Mutating a minibinder against the Aquicella protein C8D86_12020

An isoleucine that follows two consecutive prolines in a loop was the most distinctive residue of this site, a hydrophobic spot among charged and polar neighbours. It belonged to the target, the UPF0235 protein C8D86_12020 from Aquicella.

Target sequence: MLRLAKPEAPWYYWRDSALYLHIYLQPRASKNEITGVHEDCLKVRLTAPPIEGRANLALLKYLAHCFKVAERQVTLVKGEQSRKKWIRIDSPRDLSLINT

Starting binder, 84 residues long: DIEADIERLADLAEQGDEPGFERAFEAFAYRNPDLFYEDDDDHHHHHHRRQLVRALQRAYRRAHNNPPLRRRILRILRQLMRQQ

The two are predicted to dock like this:
């Protein structure tokens, strides 16, 4: 049984059936990967540089792949120019990657 | 050494070497990602970001008649100067 409105979860919460993720973006990686929880964020490493929105686009595509949703279901909510970002995933179907 | 990299970017832009500028800027951004995040509180990163902004502004004013390069520089400046 999943309770909505768990605002104190370390790196995610649910609102209106959408999953909100608090992401810490780490550039200069050799591959895209989720490396674990860092403070109140999920740390994600990306190969894309942080210019002209390239890292943001790569992040959204990568998370869509990880949660097995269409790219249009993944939205950058806050933090366009920050390492810490809030991402919304609408109607996620595969939650196995966040169940640890 | 980061200061020398910044001046090299400006030099390439002033020479009108758009391919050279693009390669150098992408490498620079890869090596120095902290300059491109607004939530970075490091005083040295803020100092170098300001140096980069000033160098690119100079290069923009002095660039040869090369509209694609000037547009590229403006996009970079907008990212660096917006702290959303």
């Amino acid at each position: 049984m999943l309770r909505l409105a768990k605002p104190e979860a370390p790196w995610y919460y649910w609102r209106d059936s959408a999953l909100y993720l608090h992401i810490y973006l780490q550039p200069r990686a050799s591959k895209n990967e989720i490396t674990g929880v860092h403070e109140d964020c999920l740390k994600v490493r990306l190969t894309a540089p942080p210019i002209e929105g390239r890292a943001n686009l790569a992040l959204l595509k990568y998370l869509a792949h990880c949660f097995k949703v269409a790219e249009r279901q993944v939205t950058l909510v806050k933090g366009e120019q920050s390492r810490k970002k809030w991402i919304r995933i609408d109607s996620p179907r595969d939650l196995s990657l966040i169940n640890t | 050494d980061i200061e020398a990299d910044i001046e090299r970017l400006a030099d390439l832009a002033e020479q009108g070497d758009e391919p050279g500028f693009e390669r150098a800027f992408e490498a620079f951004a890869y090596r120095n990602p902290d300059l491109f995040y607004e939530d970075d509180d490091d005083h040295h990163h803020h100092h170098h970001r300001r140096q980069l902004v000033r160098a690119l502004q100079r290069a923009y004013r002095r660039a040869h008649n090369n509209p694609p390069l000037r547009r590229r520089i403006l996009r970079i400046l907008r990212q660096l100067m917006r702290q959303q």

Every structure and outcome here reflects a computer prediction of the interface, not a laboratory measurement.

In the starting design, the binder's second helix lay against target Ile51, Arg54 and Arg28. The loop after that helix covered target Pro27 and Pro50 and ran alongside target Gln81, Ser82 and Arg83, while the binder's fourth helix faced target Glu52. Each candidate was made from the best design so far, called the current lead, and compared with it. All mutations were in the binder.

1. Glu26Asp shortened an acidic side chain in the second helix that formed a salt bridge with target Arg54. Predicted binding was essentially unchanged, and the starting design remained the current lead. Asp26 made the same salt bridge, which suggested that the long, flexible arginine could meet a carboxylate at either reach.

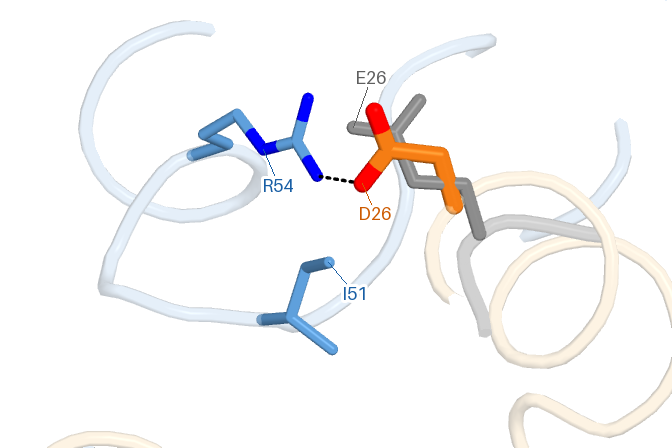
Glu26Asp near target Ile51 and Arg54, with the old side chain in gray, the new one in orange and target residues in blue. Only one of the repeated predictions is pictured each time, with dashes for its possible hydrogen bonds; a bond that most other predictions lack is treated as absent in the text.

2. Tyr37Ala removed an aromatic ring from the binder's loop, where it had rested against target Pro50, Ser82 and Arg83. The candidate was predicted to bind more weakly and was set aside. The calculation could not place it on the target with confidence, so there were no new contacts to read. A methyl group probably could not fill the space the ring had occupied.

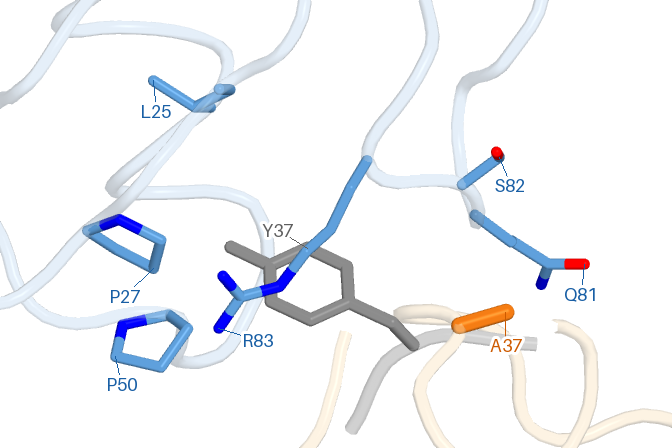
Tyr37Ala among target Pro27, Pro50, Ser82 and Arg83.

3. Phe25Tyr added a hydroxyl to a ring in the second helix that leaned on target Ile51. The calculation had no real preference, so phenylalanine stayed. Tyr25 still lay against that isoleucine, and its hydroxyl found no steady hydrogen-bond partner on the target, which may explain the tie.

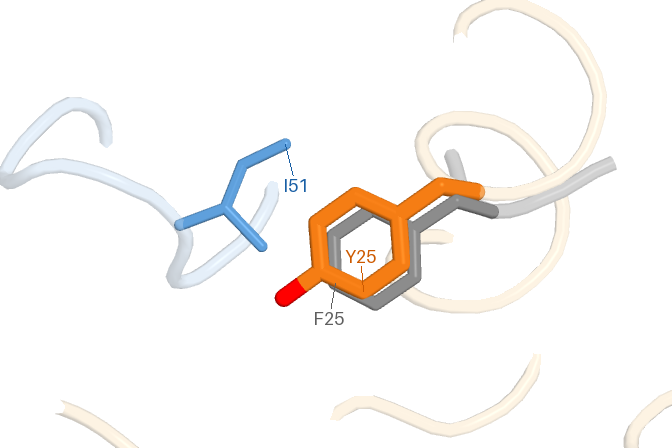
Phe25Tyr beside target Ile51.

4. Arg72Ser replaced a fourth-helix arginine that paired with target Glu52 but also sat near the positive charge of target Arg54. The predicted effect was neutral, and the mutation was not kept. Ser72 made no lasting contact with the target, while binder Glu26 came to touch target Ile51. Losing an attraction and a repulsion together may have left the balance even.

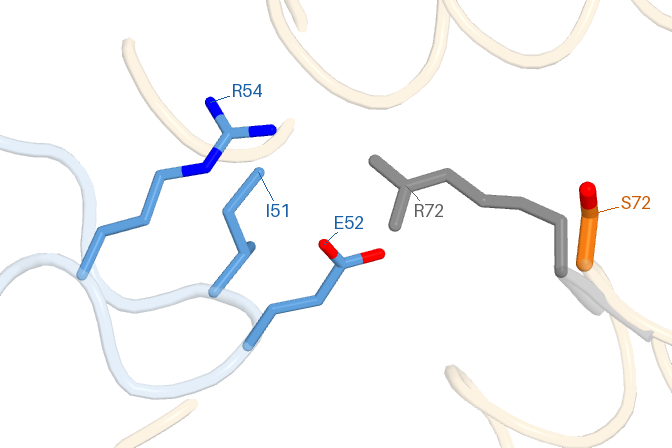
Arg72Ser with target Ile51, Glu52 and Arg54.

5. Pro33Glu and Met81Glu introduced two negative charges. Binder Pro33 had nestled against target Pro27, Arg28 and Pro50, whereas binder Met81, in the fourth helix, had no consistent partner on the target. The pair was disfavored by the calculation and dropped. No reliable arrangement of the complex emerged. The proline's place in the interface made its loss the likelier cause, but this candidate could not separate the two mutations.

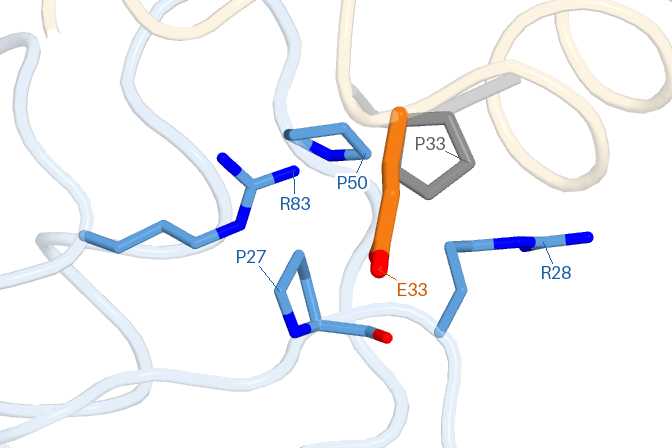
Pro33Glu near target Pro27, Arg28, Pro50 and Arg83.

6. Phe36Ala and Glu38Asp trimmed two loop residues. Binder Phe36 had covered target Pro50 and Ile51. Binder Glu38 had lain along target Gln81 and Ser82, with a backbone-to-backbone hydrogen bond to the glutamine and a hydrogen bond to the serine. The result was a predicted loss, and neither mutation was kept. The binder's position became uncertain. Lost hydrophobic cover was a plausible reason, although the shorter acid could also have contributed.

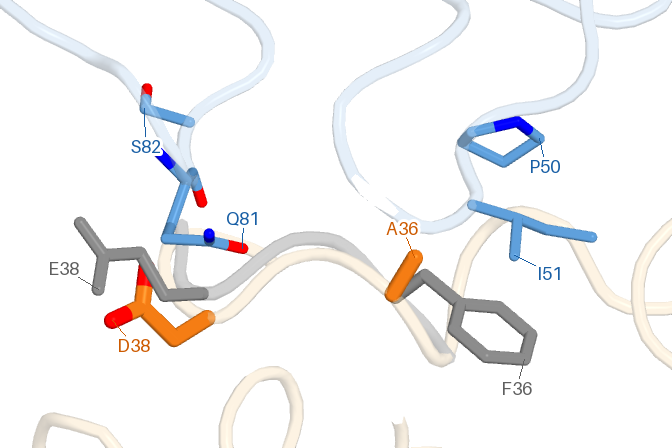
Phe36Ala and Glu38Asp with target Pro50, Ile51, Gln81 and Ser82.

7. Gln79Met put a nonpolar side chain in place of a fourth-helix amide that hydrogen-bonded to the backbone of target Pro50 and Glu52. Predicted binding stayed level, and the current lead stood. Met79 gave up those bonds and settled against target Ile51, while binder Tyr37 gained contact with target Pro27. Hydrophobic packing apparently made up for the lost polar contacts.

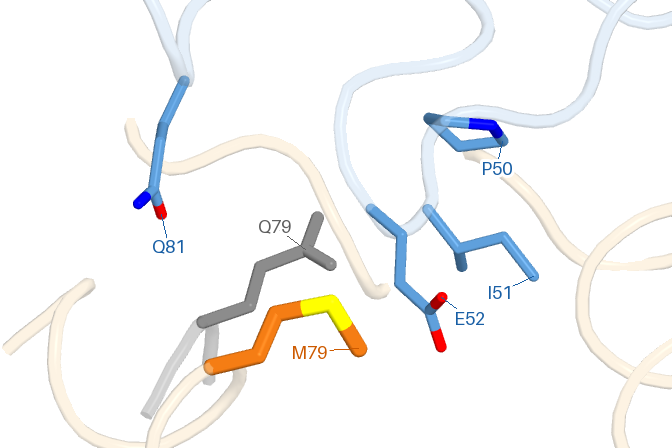
Gln79Met beside target Pro50, Ile51, Glu52 and Gln81.

8. Pro33Leu, made alone, exchanged the proline touching target Pro27, Arg28 and Pro50 for a larger hydrophobic residue. It was expected to hurt binding and was rejected. The complex could not be modelled with confidence. Since neither the glutamate nor the leucine candidate matched the current lead, proline's compact ring and restricted backbone may have mattered more than hydrophobicity alone.

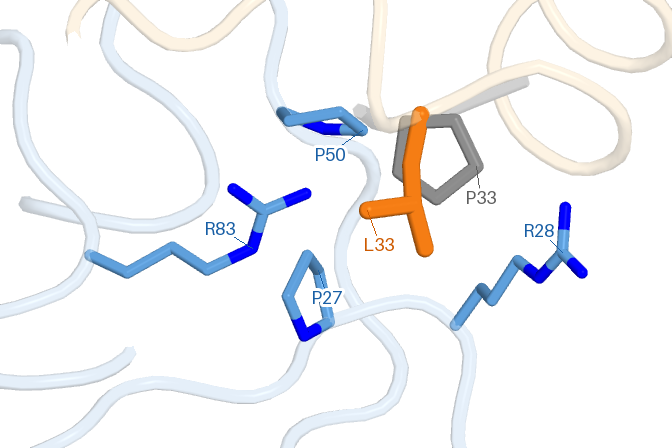
Pro33Leu near target Pro27, Arg28, Pro50 and Arg83.

9. Phe25Leu swapped the ring resting on target Ile51 for a smaller, aliphatic side chain. This candidate was predicted to bind more tightly and became the current lead. Leu25 kept the isoleucine contact, and binder Ile76 now met target Glu52. Binder Asp39 took over hydrogen bonding to target Ser82 as binder Glu38 lost touch with that serine. Leucine may have fitted the isoleucine more snugly than either aromatic ring, letting nearby parts of the binder settle.

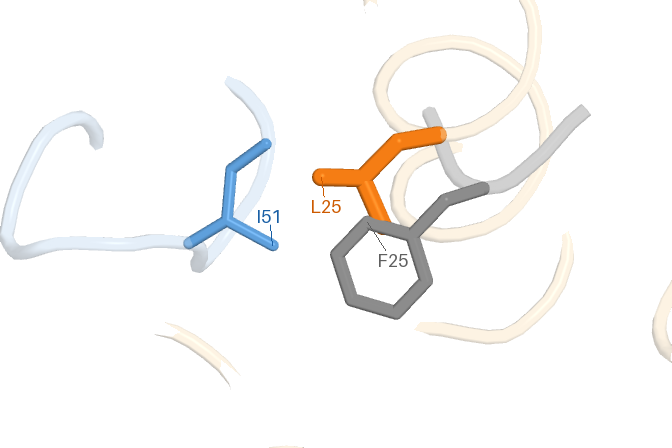
Phe25Leu beside target Ile51.

10. Leu25Ile and Ala29Phe both altered the second helix. Binder Leu25 had pressed on target Ile51, and binder Ala29 had only grazed target Pro49, Pro50 and Ile51. Predicted binding was much weaker, so the current lead was retained. There was no trustworthy complex to inspect. A phenyl ring may have been too bulky so near the target loop, or isoleucine's branching next to the backbone may have spoiled the fit, but neither mutation was tested alone.

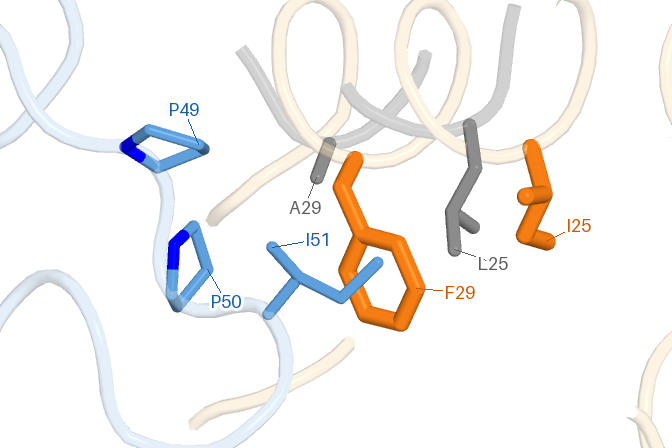
Leu25Ile and Ala29Phe with target Pro49, Pro50 and Ile51.

11. Tyr37Gln substituted a flexible amide for the ring lying against target Pro50, Ser82 and Arg83. The calculation strongly disfavored it, and tyrosine was kept. No well-defined binding position was found. Taken with the alanine result, this suggested that length and hydrogen bonding could not replace a broad aromatic face, which generally packs well against proline and arginine.

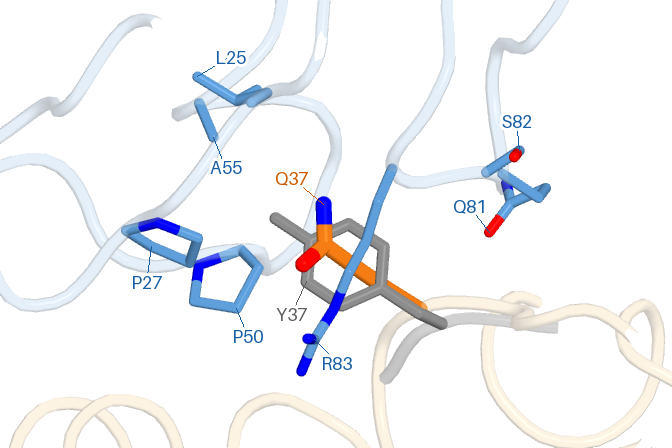
Tyr37Gln among target Pro27, Pro50, Ser82 and Arg83.

12. Phe36Ser placed a small polar residue where the ring had covered target Pro50 and Ile51. The predicted loss was large, and the candidate was discarded. How it would sit on the target was left unresolved. Unlike the earlier alanine mutation, this one came alone, so the effect belonged to binder position 36. The ring probably served to shield the target's hydrophobic spot from water.

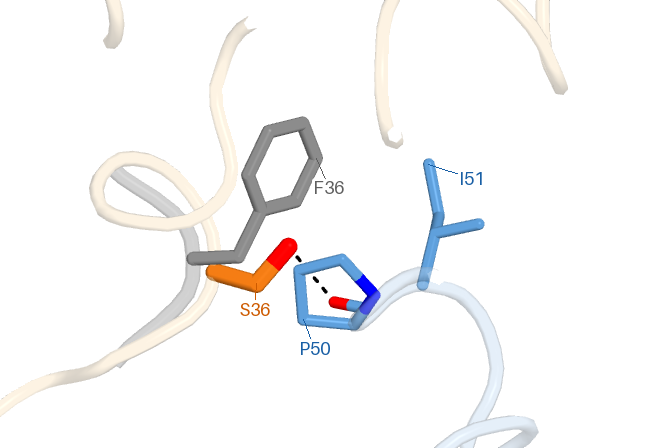
Phe36Ser beside target Pro50 and Ile51.

13. Tyr30Asp and His46Arg each introduced a charge. Binder Tyr30, in the second helix, had lain against target Arg28, while binder His46, in the third, made no regular target contact. The candidate was predicted to bind far more weakly and went no further. Its placement was too uncertain to show contacts. An acid near an arginine might look attractive, but a short aspartate perhaps could not replace the ring's packing. A contribution from His46Arg could not be excluded.

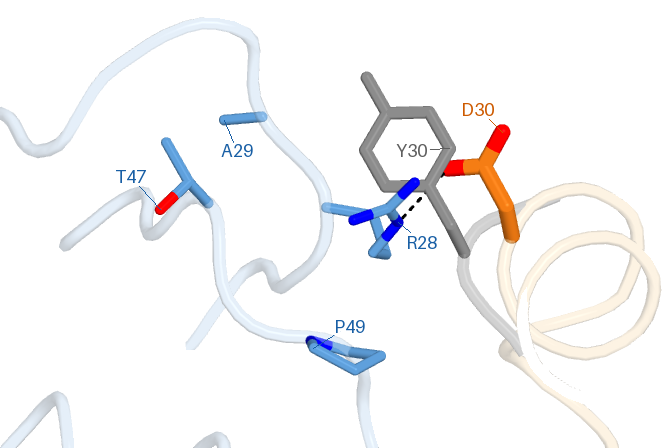
Tyr30Asp near target Arg28, Ala29, Thr47 and Pro49.

14. His64Arg, in a loop, and Gln83Leu, in the fourth helix, changed two residues that had no steady hold on the target. The result was a large predicted gain, and both mutations entered the current lead. Binder Leu83 now packed against target Gln81, while binder Arg64 remained unengaged. Binder Tyr30 gained a hydrogen bond to the backbone of target Ala29, the backbone of binder Gln79 bonded to target Gln81, and binder Glu38 again touched target Ser82. The leucine may have anchored the end of its helix, but the credit belonged to the pair.

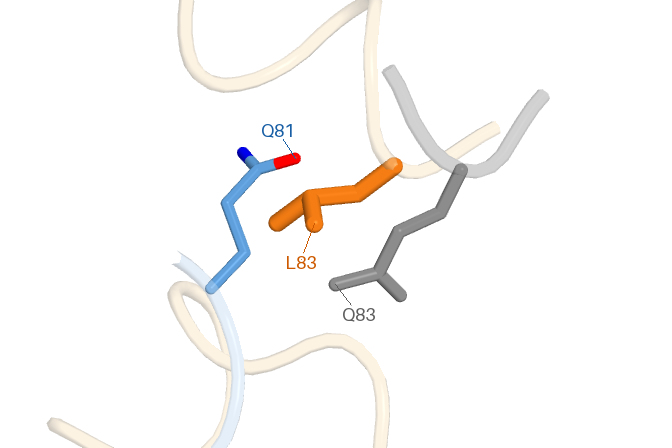
Gln83Leu beside target Gln81.

15. Glu26Val removed the acid that packed against and formed a salt bridge with target Arg54. With it, Tyr30His changed the ring that lay on target Arg28 and hydrogen-bonded to the backbone of target Arg28 and Ala29. Predicted binding was about the same, and neither was adopted. Val26 only brushed the target. His30 touched target Pro49 and bonded through its own backbone to target Arg28. Binder Arg72 added packing against target Glu52, while binder Asp39 lost its contacts with target Ser82 and the backbone of target Arg83. The salt bridge seemed dispensable in this setting, and histidine's ring may have supplied packing that aspartate could not.

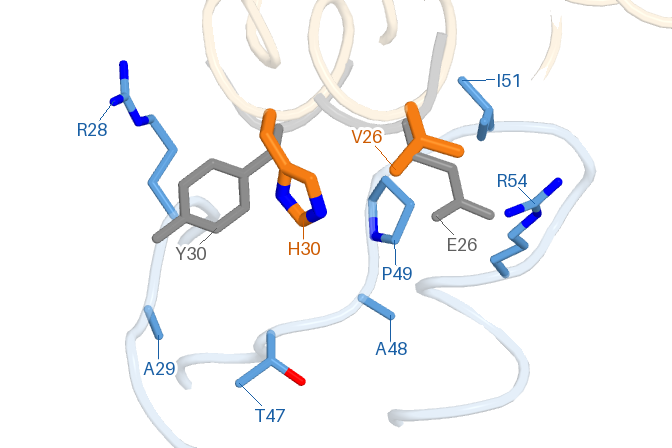
Glu26Val and Tyr30His with target Arg28, Ala29, Pro49, Ile51 and Arg54.

16. His45Asp put an acid at a loop position just before the third helix, where histidine had no persistent target contact. It was favored by the calculation and joined the current lead. Asp45 had no such contact either. Binder His43 now lay against target Arg83, and the backbone of binder Glu38 hydrogen-bonded to that arginine, while binder Glu38 and Asp39 let go of target Ser82. These exchanges did not clearly explain the gain. Aspartate may have reshaped the loop or stabilized the start of the helix.

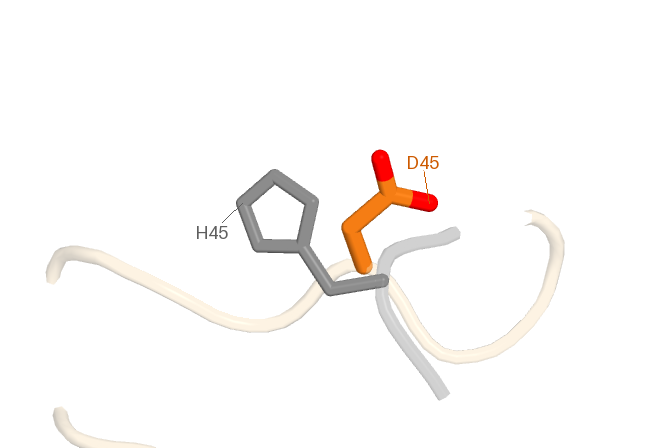
His45Asp, with no target residue near enough to be drawn.

17. Arg31Lys exchanged one positive side chain for another at a second-helix position that only skimmed target Arg28. It was expected neither to help nor to hurt, and arginine stayed. Lys31 made the same glancing contact, as seemed reasonable for a conservative mutation at the edge of the interface.

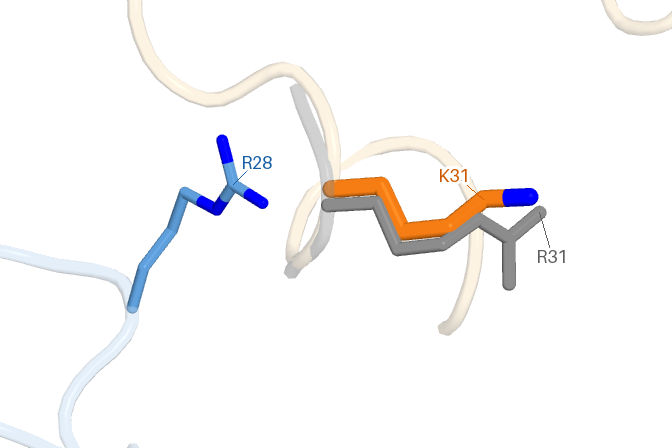
Arg31Lys beside target Arg28.

The best design overall was candidate 16, which carried Phe25Leu, His45Asp, His64Arg and Gln83Leu. It was predicted to bind far more tightly than the starting design, and its interface was modelled with confidence.

Final binder sequence: DIEADIERLADLAEQGDEPGFERALEAFAYRNPDLFYEDDDDHHDHHHRRQLVRALQRAYRRARNNPPLRRRILRILRQLMRLQ

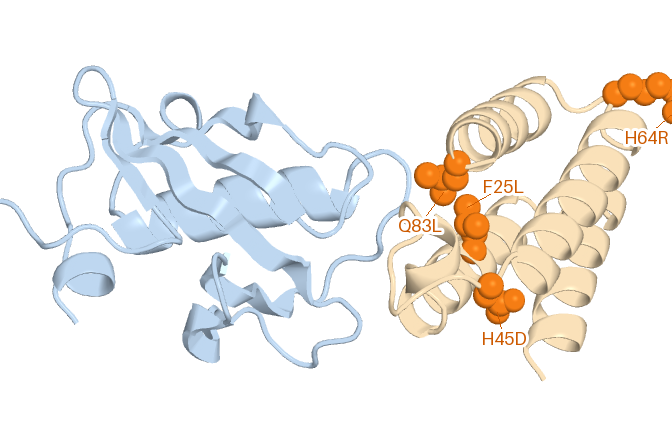
The whole final complex, with the target in pale blue, the binder in pale orange and the side chains that differ from the start as orange spheres.

The predictions favored a binder that covered target Pro27, Pro50 and Ile51 with closely fitting rings, supplied here by binder Pro33, Phe36 and Tyr37. Against target Ile51, leucine was preferred to phenylalanine at binder position 25, while tyrosine offered no advantage. Evidence from paired mutations also pointed to a small residue at binder position 29 and a ring at position 30, near target Arg28. Further predicted gains came from binder Leu83 against target Gln81, tested only together with binder Arg64, and from binder Asp45, which apparently acted indirectly.

Around this core, binder Asp34 and Asp40 paired with target Arg83, binder Glu26 with target Arg54, and binder Arg72 and Arg75 with target Glu52. Of these binder positions, only 26 and 72 were mutated, and both tolerated the changes tried, as did position 79. What the predictions argued against was replacing binder Pro33, or trading the rings at binder positions 36 and 37 for small or nonaromatic polar side chains. With less certainty, they also argued against bulk at binder position 29 and a short acid at position 30.